The target is calmodulin from Ciliophora.

Target sequence: MNLSEDDIQFCQKAFSDYDEDGLGSINVSDLKLALDNIGCQLKEEELFKMISEVDEQNTGQIKFSDFLAIYYKLKYKNLSQDDQDTLDAFVAMGGNADKSGKVDAVELIRIVKEEFQMTIDIEGLIKEVDEDGSGEIEYSEFYQLLCSGYANEGN

Starting minibinder sequence: SEAEEIRKLQKSIRNLIKLIKKLRDYIEENPGADPEIVEAVREAIREDGRDLSINFEELMRRRRQ

Here is the predicted structure of the unmutated complex.
């Protein structure tokens, strides 16, 4: 599980509010509140699903490792969906589904300005990610431009 | 939060890119496509893009403060 130290500390603070005895576990009834504190607002159906996956033996207790796994799944689920959307857009712009290939920066600028009629400084944003100034946007740069707006959440 | 608004903006741009690609594919596969319907879709895309630009510029101003 590849979580940042900041993610772990973030989860630890939220978990500790409900770990009254410091035993490293919280009651499942408190799980929703702890998840709300870290911005993971789940519908009741999703919450029950997550509980069943981590508390398979119906102990009624959630360990910190389970809480962290839930946070990771939710972050990964969102990243996986965003990742797929980003890959689909990359392919739509001429890239390949295996993340190889490149997107022409001039064409991306044209679409944003002409087809979407957006007034954002897309040239400036592309310059931030196109480190070699090639005018060709690789998947990692495309991802940084259109998906990686959550740097503080990923730190 | 700013992070959530940036995420929404990025997602909207990704969806618009996919939509314009689907429109281009539709036109190529359907030479007799009704030009009025095609233009209505293009106008909807442009309207969404202009609305997103307003939200994005406001976000960038807040980040600079």
């Amino acid at each position: 599980m590849n979580l940042s130290e900041d993610d772990i500390q973030f989860c630890q603070k939220a978990f500790s509010d409900y770990d009254e005895d410091g035993l490293g576990s919280i009651n499942v009834s408190d799980l929703k509140l702890a998840l709300d504190n870290i911005g993971c607002q789940l519908k009741e159906e999703e919450l029950f699903k997550m509980i069943s996956e981590v508390d398979e033996q119906n102990t009624g207790q959630i360990k910190f490792s389970d809480f962290l796994a839930i946070y990771y799944k939710l972050k990964y689920k969102n990243l996986s969906q965003d990742d797929q959307d980003t890959l689909d857009a990359f392919v739509a712009m001429g890239g390949n589904a295996d993340k190889s290939g490149k997107v022409d920066a001039v064409e991306l600028i044209r679409i944003v300005k002409e087809e979407f009629q957006m007034t954002i400084d897309i040239e400036g944003l592309i310059k931030e990610v196109d480190e070699d100034g090639s005018g060709e946007i690789e998947y990692s740069e495309f991802y940084q431009l259109l998906c990686s707006g959550y740097a503080n959440e990923g730190n | 939060s700013e992070a959530e608004e940036i995420r929404k903006l990025q997602k909207s741009i990704r969806n618009l890119i996919k939509l314009i690609k689907k429109l281009r594919d539709y036109i190529e596969e359907n030479p007799g496509a009704d030009p009025e319907i095609v233009e209505a879709v293009r106008e909807a895309i442009r309207e969404d893009g202009r609305d997103l630009s307003i939200n994005f510029e406001e976000l960038m101003r807040r980040r600079r403060q």

Every structure and every effect on binding described here comes from computation, not from experiment.

Step 1 introduces I13W/S53Y, and the predicted result is, in a word, worse. In the starting binder, Ile13 on helix 1 rests against target Met118 and Leu146. Binder Ser53, on helix 2, touches target Met118 and Thr119 and hydrogen-bonds to the Thr119 backbone. The variant cannot be placed reliably on the target. Aromatic rings may be too bulky for these sites, but neither mutation is tested alone. The starting design remains the current lead.

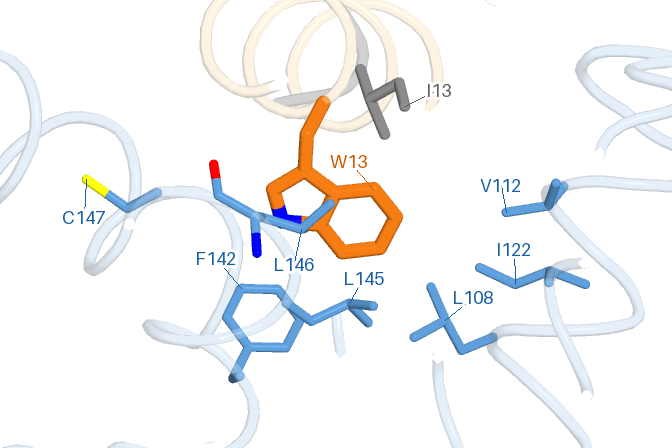
I13W, overlaid on the earlier pose near target Phe142, Leu145 and Leu146, with the old side chain gray, the new one orange and target residues blue. In every panel, a dashed line is a polar contact in that particular model; the text counts only contacts that most of the models share.

Step 2 makes R7K/R50I, and the variant seems, by prediction, to bind less strongly than the current lead. Binder Arg7 on helix 1 has no steady partner, whereas Arg50 on helix 2 lies against target Gln117 and hydrogen-bonds to it. An isoleucine side chain cannot form that bond, a plausible cost, although the variant yields no dependable pose in which to check.

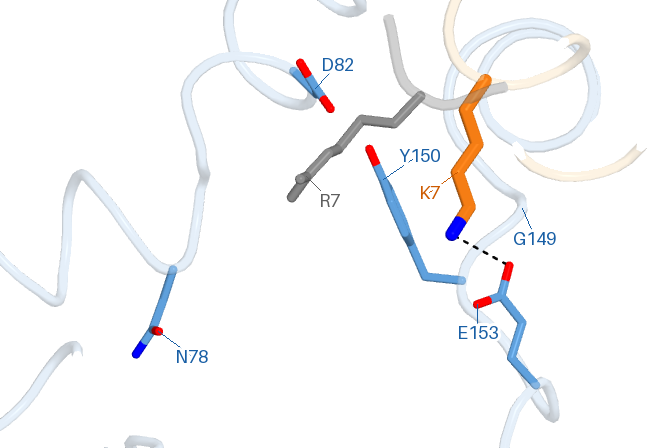
R7K, shown with target Asn78, Asp82 and Tyr150.

In step 3, with Q10H/R24M installed, the design is expected to be an inferior binder. On helix 1, Gln10 hydrogen-bonds to the backbone of target Leu145 and touches Leu146 and Cys147. Binder Arg24 forms a salt bridge with target Glu107, though it also sits near the like-charged Arg110. Methionine gives up both the attraction and the repulsion. The variant's placement is uncertain, so the cause remains open, and both mutations are dropped.

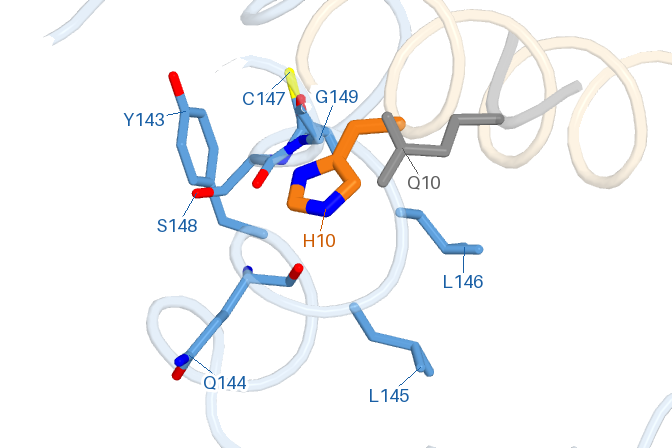
Q10H, overlaid on the earlier pose beside target Leu145, Leu146 and Cys147.

Assuming the binder acquires Q10K/I20H in step 4, the modelled complex becomes far more stable. Binder Lys10 keeps the hydrogen bond to the target's Leu145 backbone and adds bonds to the Gln144 backbone and to Ser148. Farther along helix 1, His20 retains isoleucine's contacts with target Glu115 and Phe116 and also reaches Ile111. A salt bridge between binder Arg42 and target Glu115 is lost.

Lysine may suit its site because a target helix ends here, and the exposed carbonyl oxygens at a helix's C-terminus welcome a positively charged donor. The gain nevertheless belongs to the pair, and this variant becomes the current lead.

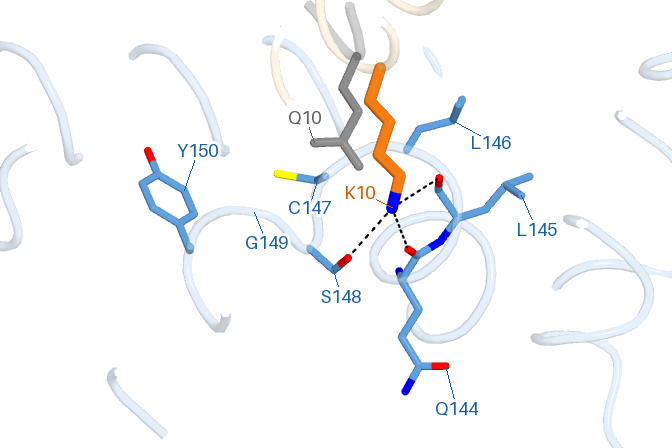
Q10K, shown with target Gln144, Leu145 and Ser148.

Step 5 tries R7Q/I45F, for which the short verdict of the prediction is much worse. In the current lead, Arg7 lies against target Gly149, while its replacement only grazes the stretch from Cys147 to Tyr150. On binder helix 2, Phe45 meets target Phe116 as isoleucine does. However, binder Ile17 loses that same partner, and binder Arg50 loses its hydrogen bond to target Gln117. The larger ring may disturb its neighbours, and new contacts elsewhere evidently do not compensate.

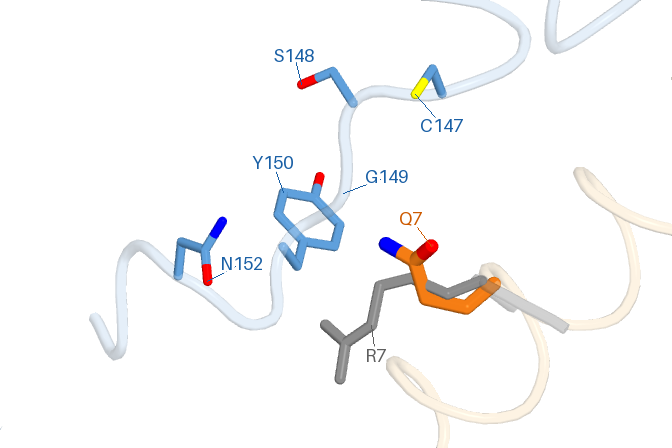
R7Q, shown with the target stretch from Cys147 to Tyr150.

Step 6 gives the H20Q/I45L variant, which appears in the calculation to bind far less strongly than the current lead. Both binder positions normally touch target Phe116, and His20 also meets target Ile111 and Glu115. Removing a flat ring and moving a side-chain branch could loosen the fit around this patch, but no trustworthy pose emerges to show it.

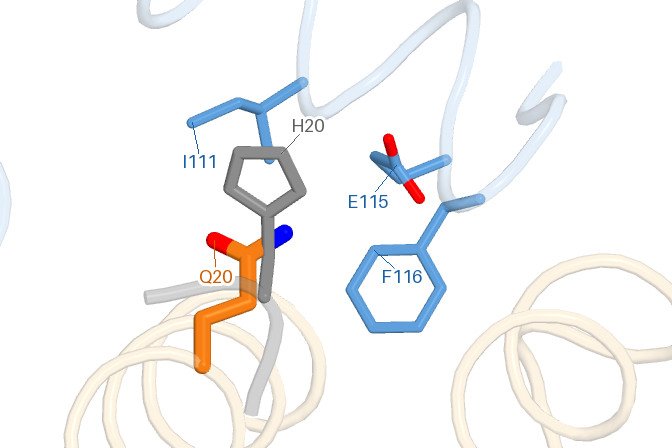
H20Q, shown with target Ile111, Glu115 and Phe116.

With K11Y/G49F in place at step 7, the design is predicted to be a poorer binder. Lys11 on helix 1 forms a salt bridge with target Asp85, whereas the uncharged tyrosine finds no lasting partner. On helix 2, Gly49 only skims the target, and Phe49 reaches target Met118. The binder shifts, with its Ile13 leaving Met118 and its Ile17 leaving target Phe116. Filling an apparent gap, it seems, can displace existing contacts.

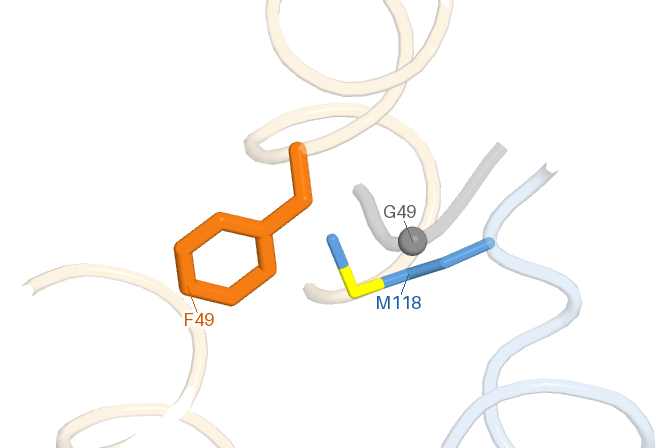
G49F beside target Met118, with the old binder overlaid on the new pose.

If the binder takes on R50E/S53P in step 8, the computed complex is far less stable. Neither new residue holds a contact with the target. Binder position 50 loses its hydrogen bond to target Gln117, and position 53 loses its bond to the target's Thr119 backbone. Farther along, binder Phe56 and Glu57 release target Ile120 and Thr119, respectively. Proline lacks the amide hydrogen that a helix needs, so a distorted helix 2 could explain these wider losses.

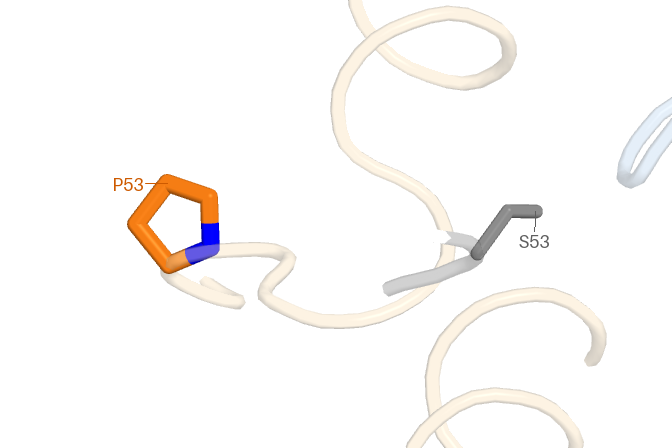
S53P, with the old binder overlaid on the new pose and no target residue near enough to draw.

Step 9 brings E2F/I6L, and one word sums up the prediction: better. Both positions lie near the start of binder helix 1, and in this comparison neither has a steady target contact before or after mutation. The contacts therefore do not explain the gain. Leucine generally favors a helix more than isoleucine does, which might contribute. Both mutations are carried into the current lead.

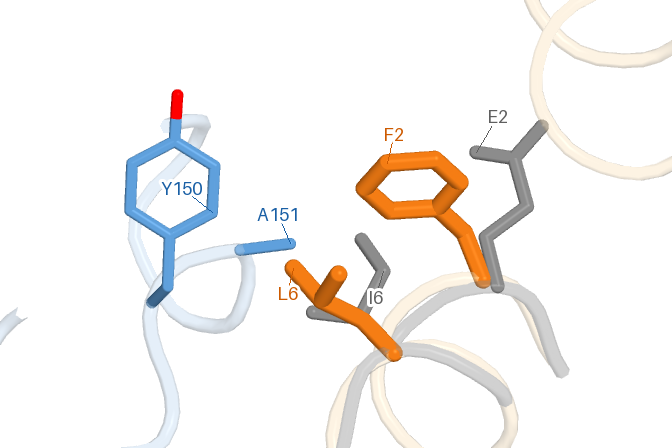
E2F/I6L near target Tyr150 and Ala151, with the old binder overlaid on the new pose.

Step 10 tests R14Y/K18R, and predicted binding looks much weaker than that of the current lead. On helix 1, Arg14 forms a salt bridge with target Asp82 and hydrogen-bonds to Thr86 and the Leu146 backbone. Tyrosine keeps much of the packing and adds target Phe142, but makes none of those polar links. Binder Lys18 pairs with the charge of target Asp85, whereas arginine bonds to its backbone. The pose shifts as well. This acidic target helix seems to need positive charges that are precisely placed.

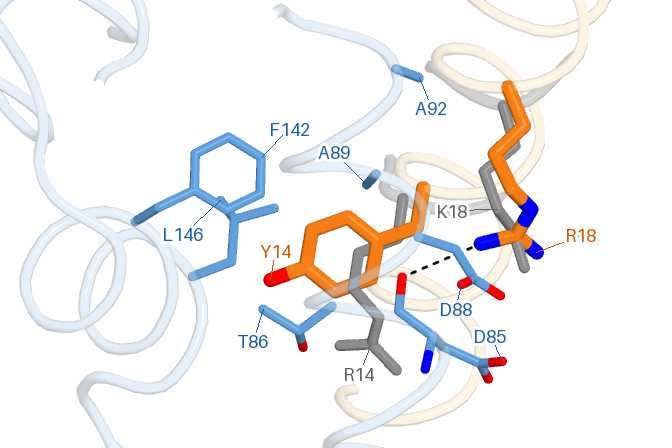
R14Y/K18R, shown with target Asp85, Thr86, Ala89 and Phe142.

Carrying F2K/K10I in step 11, the design is expected to prove a far inferior binder. Binder Phe2 has no consistent contact in the current lead, but Lys10 hydrogen-bonds to the backbone of target Gln144, Leu145 and Ser148. Isoleucine has no side-chain donor to replace it. That is a likely cause, although the variant has no reliable pose and the change at position 2 may also matter.

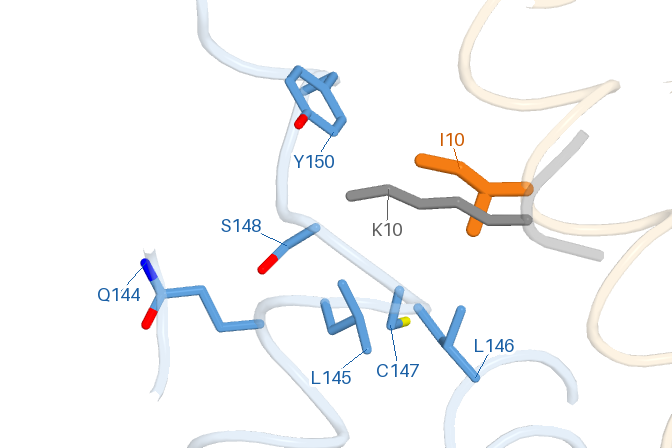
K10I, shown with target Gln144, Leu145 and Ser148.

Should the binder acquire K10Y/K21W, as it does in step 12, the modelled complex is less stable. On helix 1, Lys21 touches only target Ala92, while tryptophan also reaches Met93 and Ile111 and hydrogen-bonds to the Ala92 backbone. Binder Tyr10, however, merely rests on target Leu146, without any of lysine's hydrogen bonds, and binder Ile13 loses its contact with Leu146. These losses plausibly outweigh whatever the tryptophan offers.

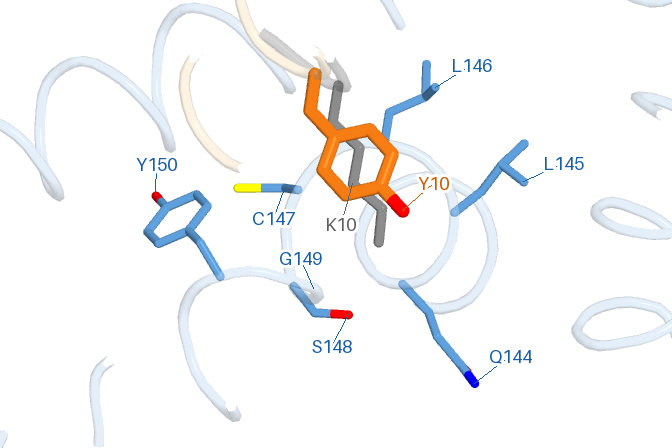
K10Y, shown with target Gln144, Leu145, Leu146 and Ser148.

Step 13 combines K10I/L16W, and the computed outcome is, put briefly, far worse. The binder again gives up the side chain that bonds to the target backbone around Leu145. In addition, Leu16 on helix 1, which lies against target Phe116, becomes much larger. No credible pose is found, so crowding by the tryptophan is only a possibility. The result does fit the other steps that remove Lys10.

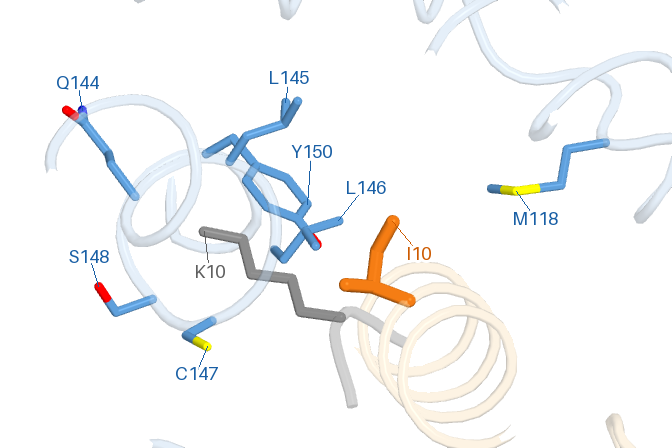
K10I, shown with target Met118, Leu145, Leu146 and Ser148.

In step 14, the R46K/S53P variant seems from the prediction to bind far more weakly than the current lead. On helix 2, Arg46 lies against target Gln117, whereas the shorter lysine just brushes Glu115. Binder Pro53 loses serine's contact with target Met118 and its hydrogen bond to the Thr119 backbone. Proline here has now accompanied a large decline with different partner mutations, which casts suspicion on it without isolating it.

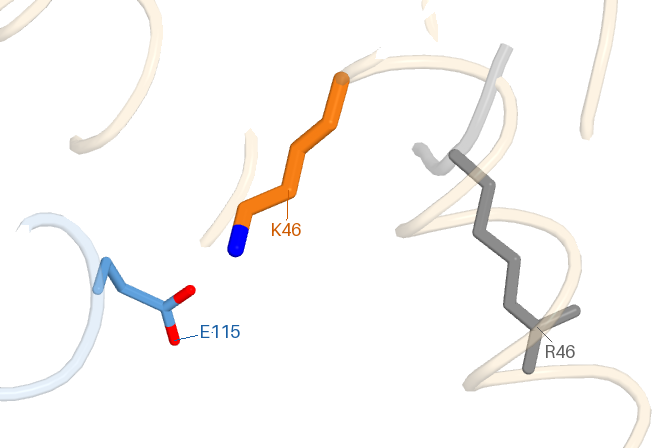
R46K near target Glu115, with the old binder overlaid on the new pose.

With L9I/F56Y installed in step 15, the design is predicted to be a superior binder. Position 9 on helix 1 has no steady contact in either form, and Tyr56 on helix 2 rests on target Ile120 just as phenylalanine does. The differences appear elsewhere. Binder Arg50 settles against target Gln117, and binder Arg24 regains its salt bridge with target Glu107, along with its closeness to Arg110. The local contacts leave the gain unexplained. This variant becomes the current lead.

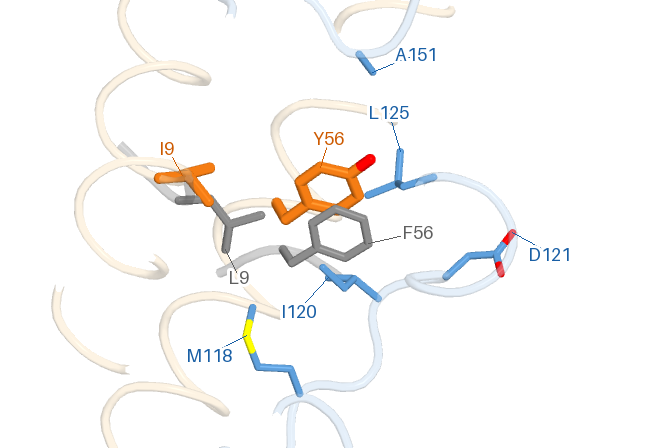
L9I/F56Y, shown with target Met118, Ile120 and Leu125.

Assuming the binder gains I45L/R63M in step 16, the complex is expected to be about as stable as before. On helix 2, Ile45 sits against target Phe116, while leucine only skims Glu115 and Phe116. Binder Arg63 has a marginal contact with target Asn152, and methionine has no steady one. This tolerance hints that H20Q is the more damaging mutation in step 6, though the backgrounds differ. The current lead is retained.

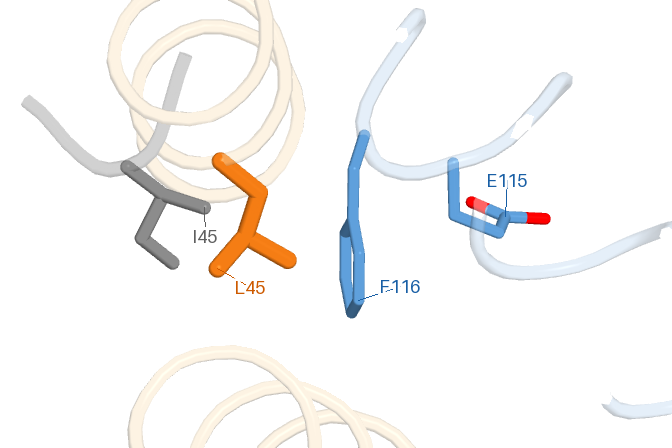
I45L, shown with target Glu115 and Phe116.

The best design overall is the one from step 15, which carries E2F/I6L/L9I/Q10K/I20H/F56Y. It is predicted to bind far better than the starting design, and its interface is modelled with confidence.

Final sequence: SFAEELRKIKKSIRNLIKLHKKLRDYIEENPGADPEIVEAVREAIREDGRDLSINYEELMRRRRQ

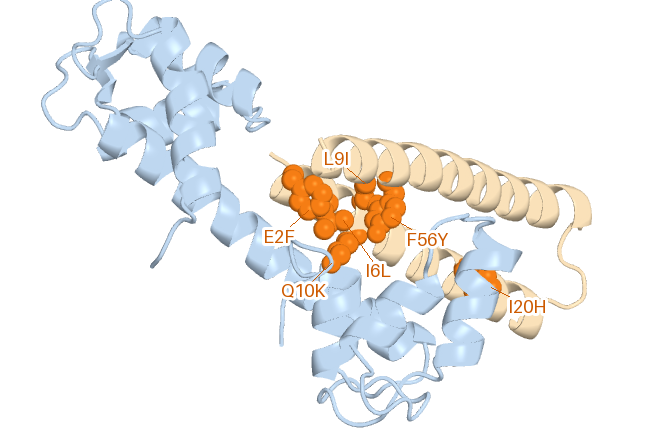
The whole final complex, with the target pale blue, the binder pale orange and the side chains that differ from the start as orange spheres.

Against this target, the predictions favor a binder whose helix 1 combines well-placed positive charges with a hydrophobic face. Position 10 appears to want lysine, a long donor that reaches the target backbone around Leu145 and Ser148. Binder Arg7 and Arg14 pair with target Asp82, binder Lys11 and Lys18 with target Asp85, and binder Arg24 with target Glu107. The medium-sized aliphatic side chains of binder Ile13, Leu16 and Ile17 together cover target Ala89, Met93, Phe116, Met118 and Leu146, while binder His20 lies against target Ile111, Glu115 and Phe116. In the final model, binder Phe2 and Leu6 also meet target Tyr150, although these contacts are not steady when the mutations first appear.

On helix 2, the predictions favor side chains that follow the target from Phe116 to Ile120. These are an aliphatic residue at position 45, arginines at 46 and 50 beside target Gln117, a small hydrogen-bonding serine at 53 for the target's Thr119 backbone, and an aromatic ring at 56 against target Ile120.

The predictions disfavor variants that replace binder Lys10, Arg14 or Arg50, put proline at position 53, or add large aromatic rings at positions 13, 16, 45, 49 or 53. Because every step changes a pair of residues, each of these single-position preferences is an inference.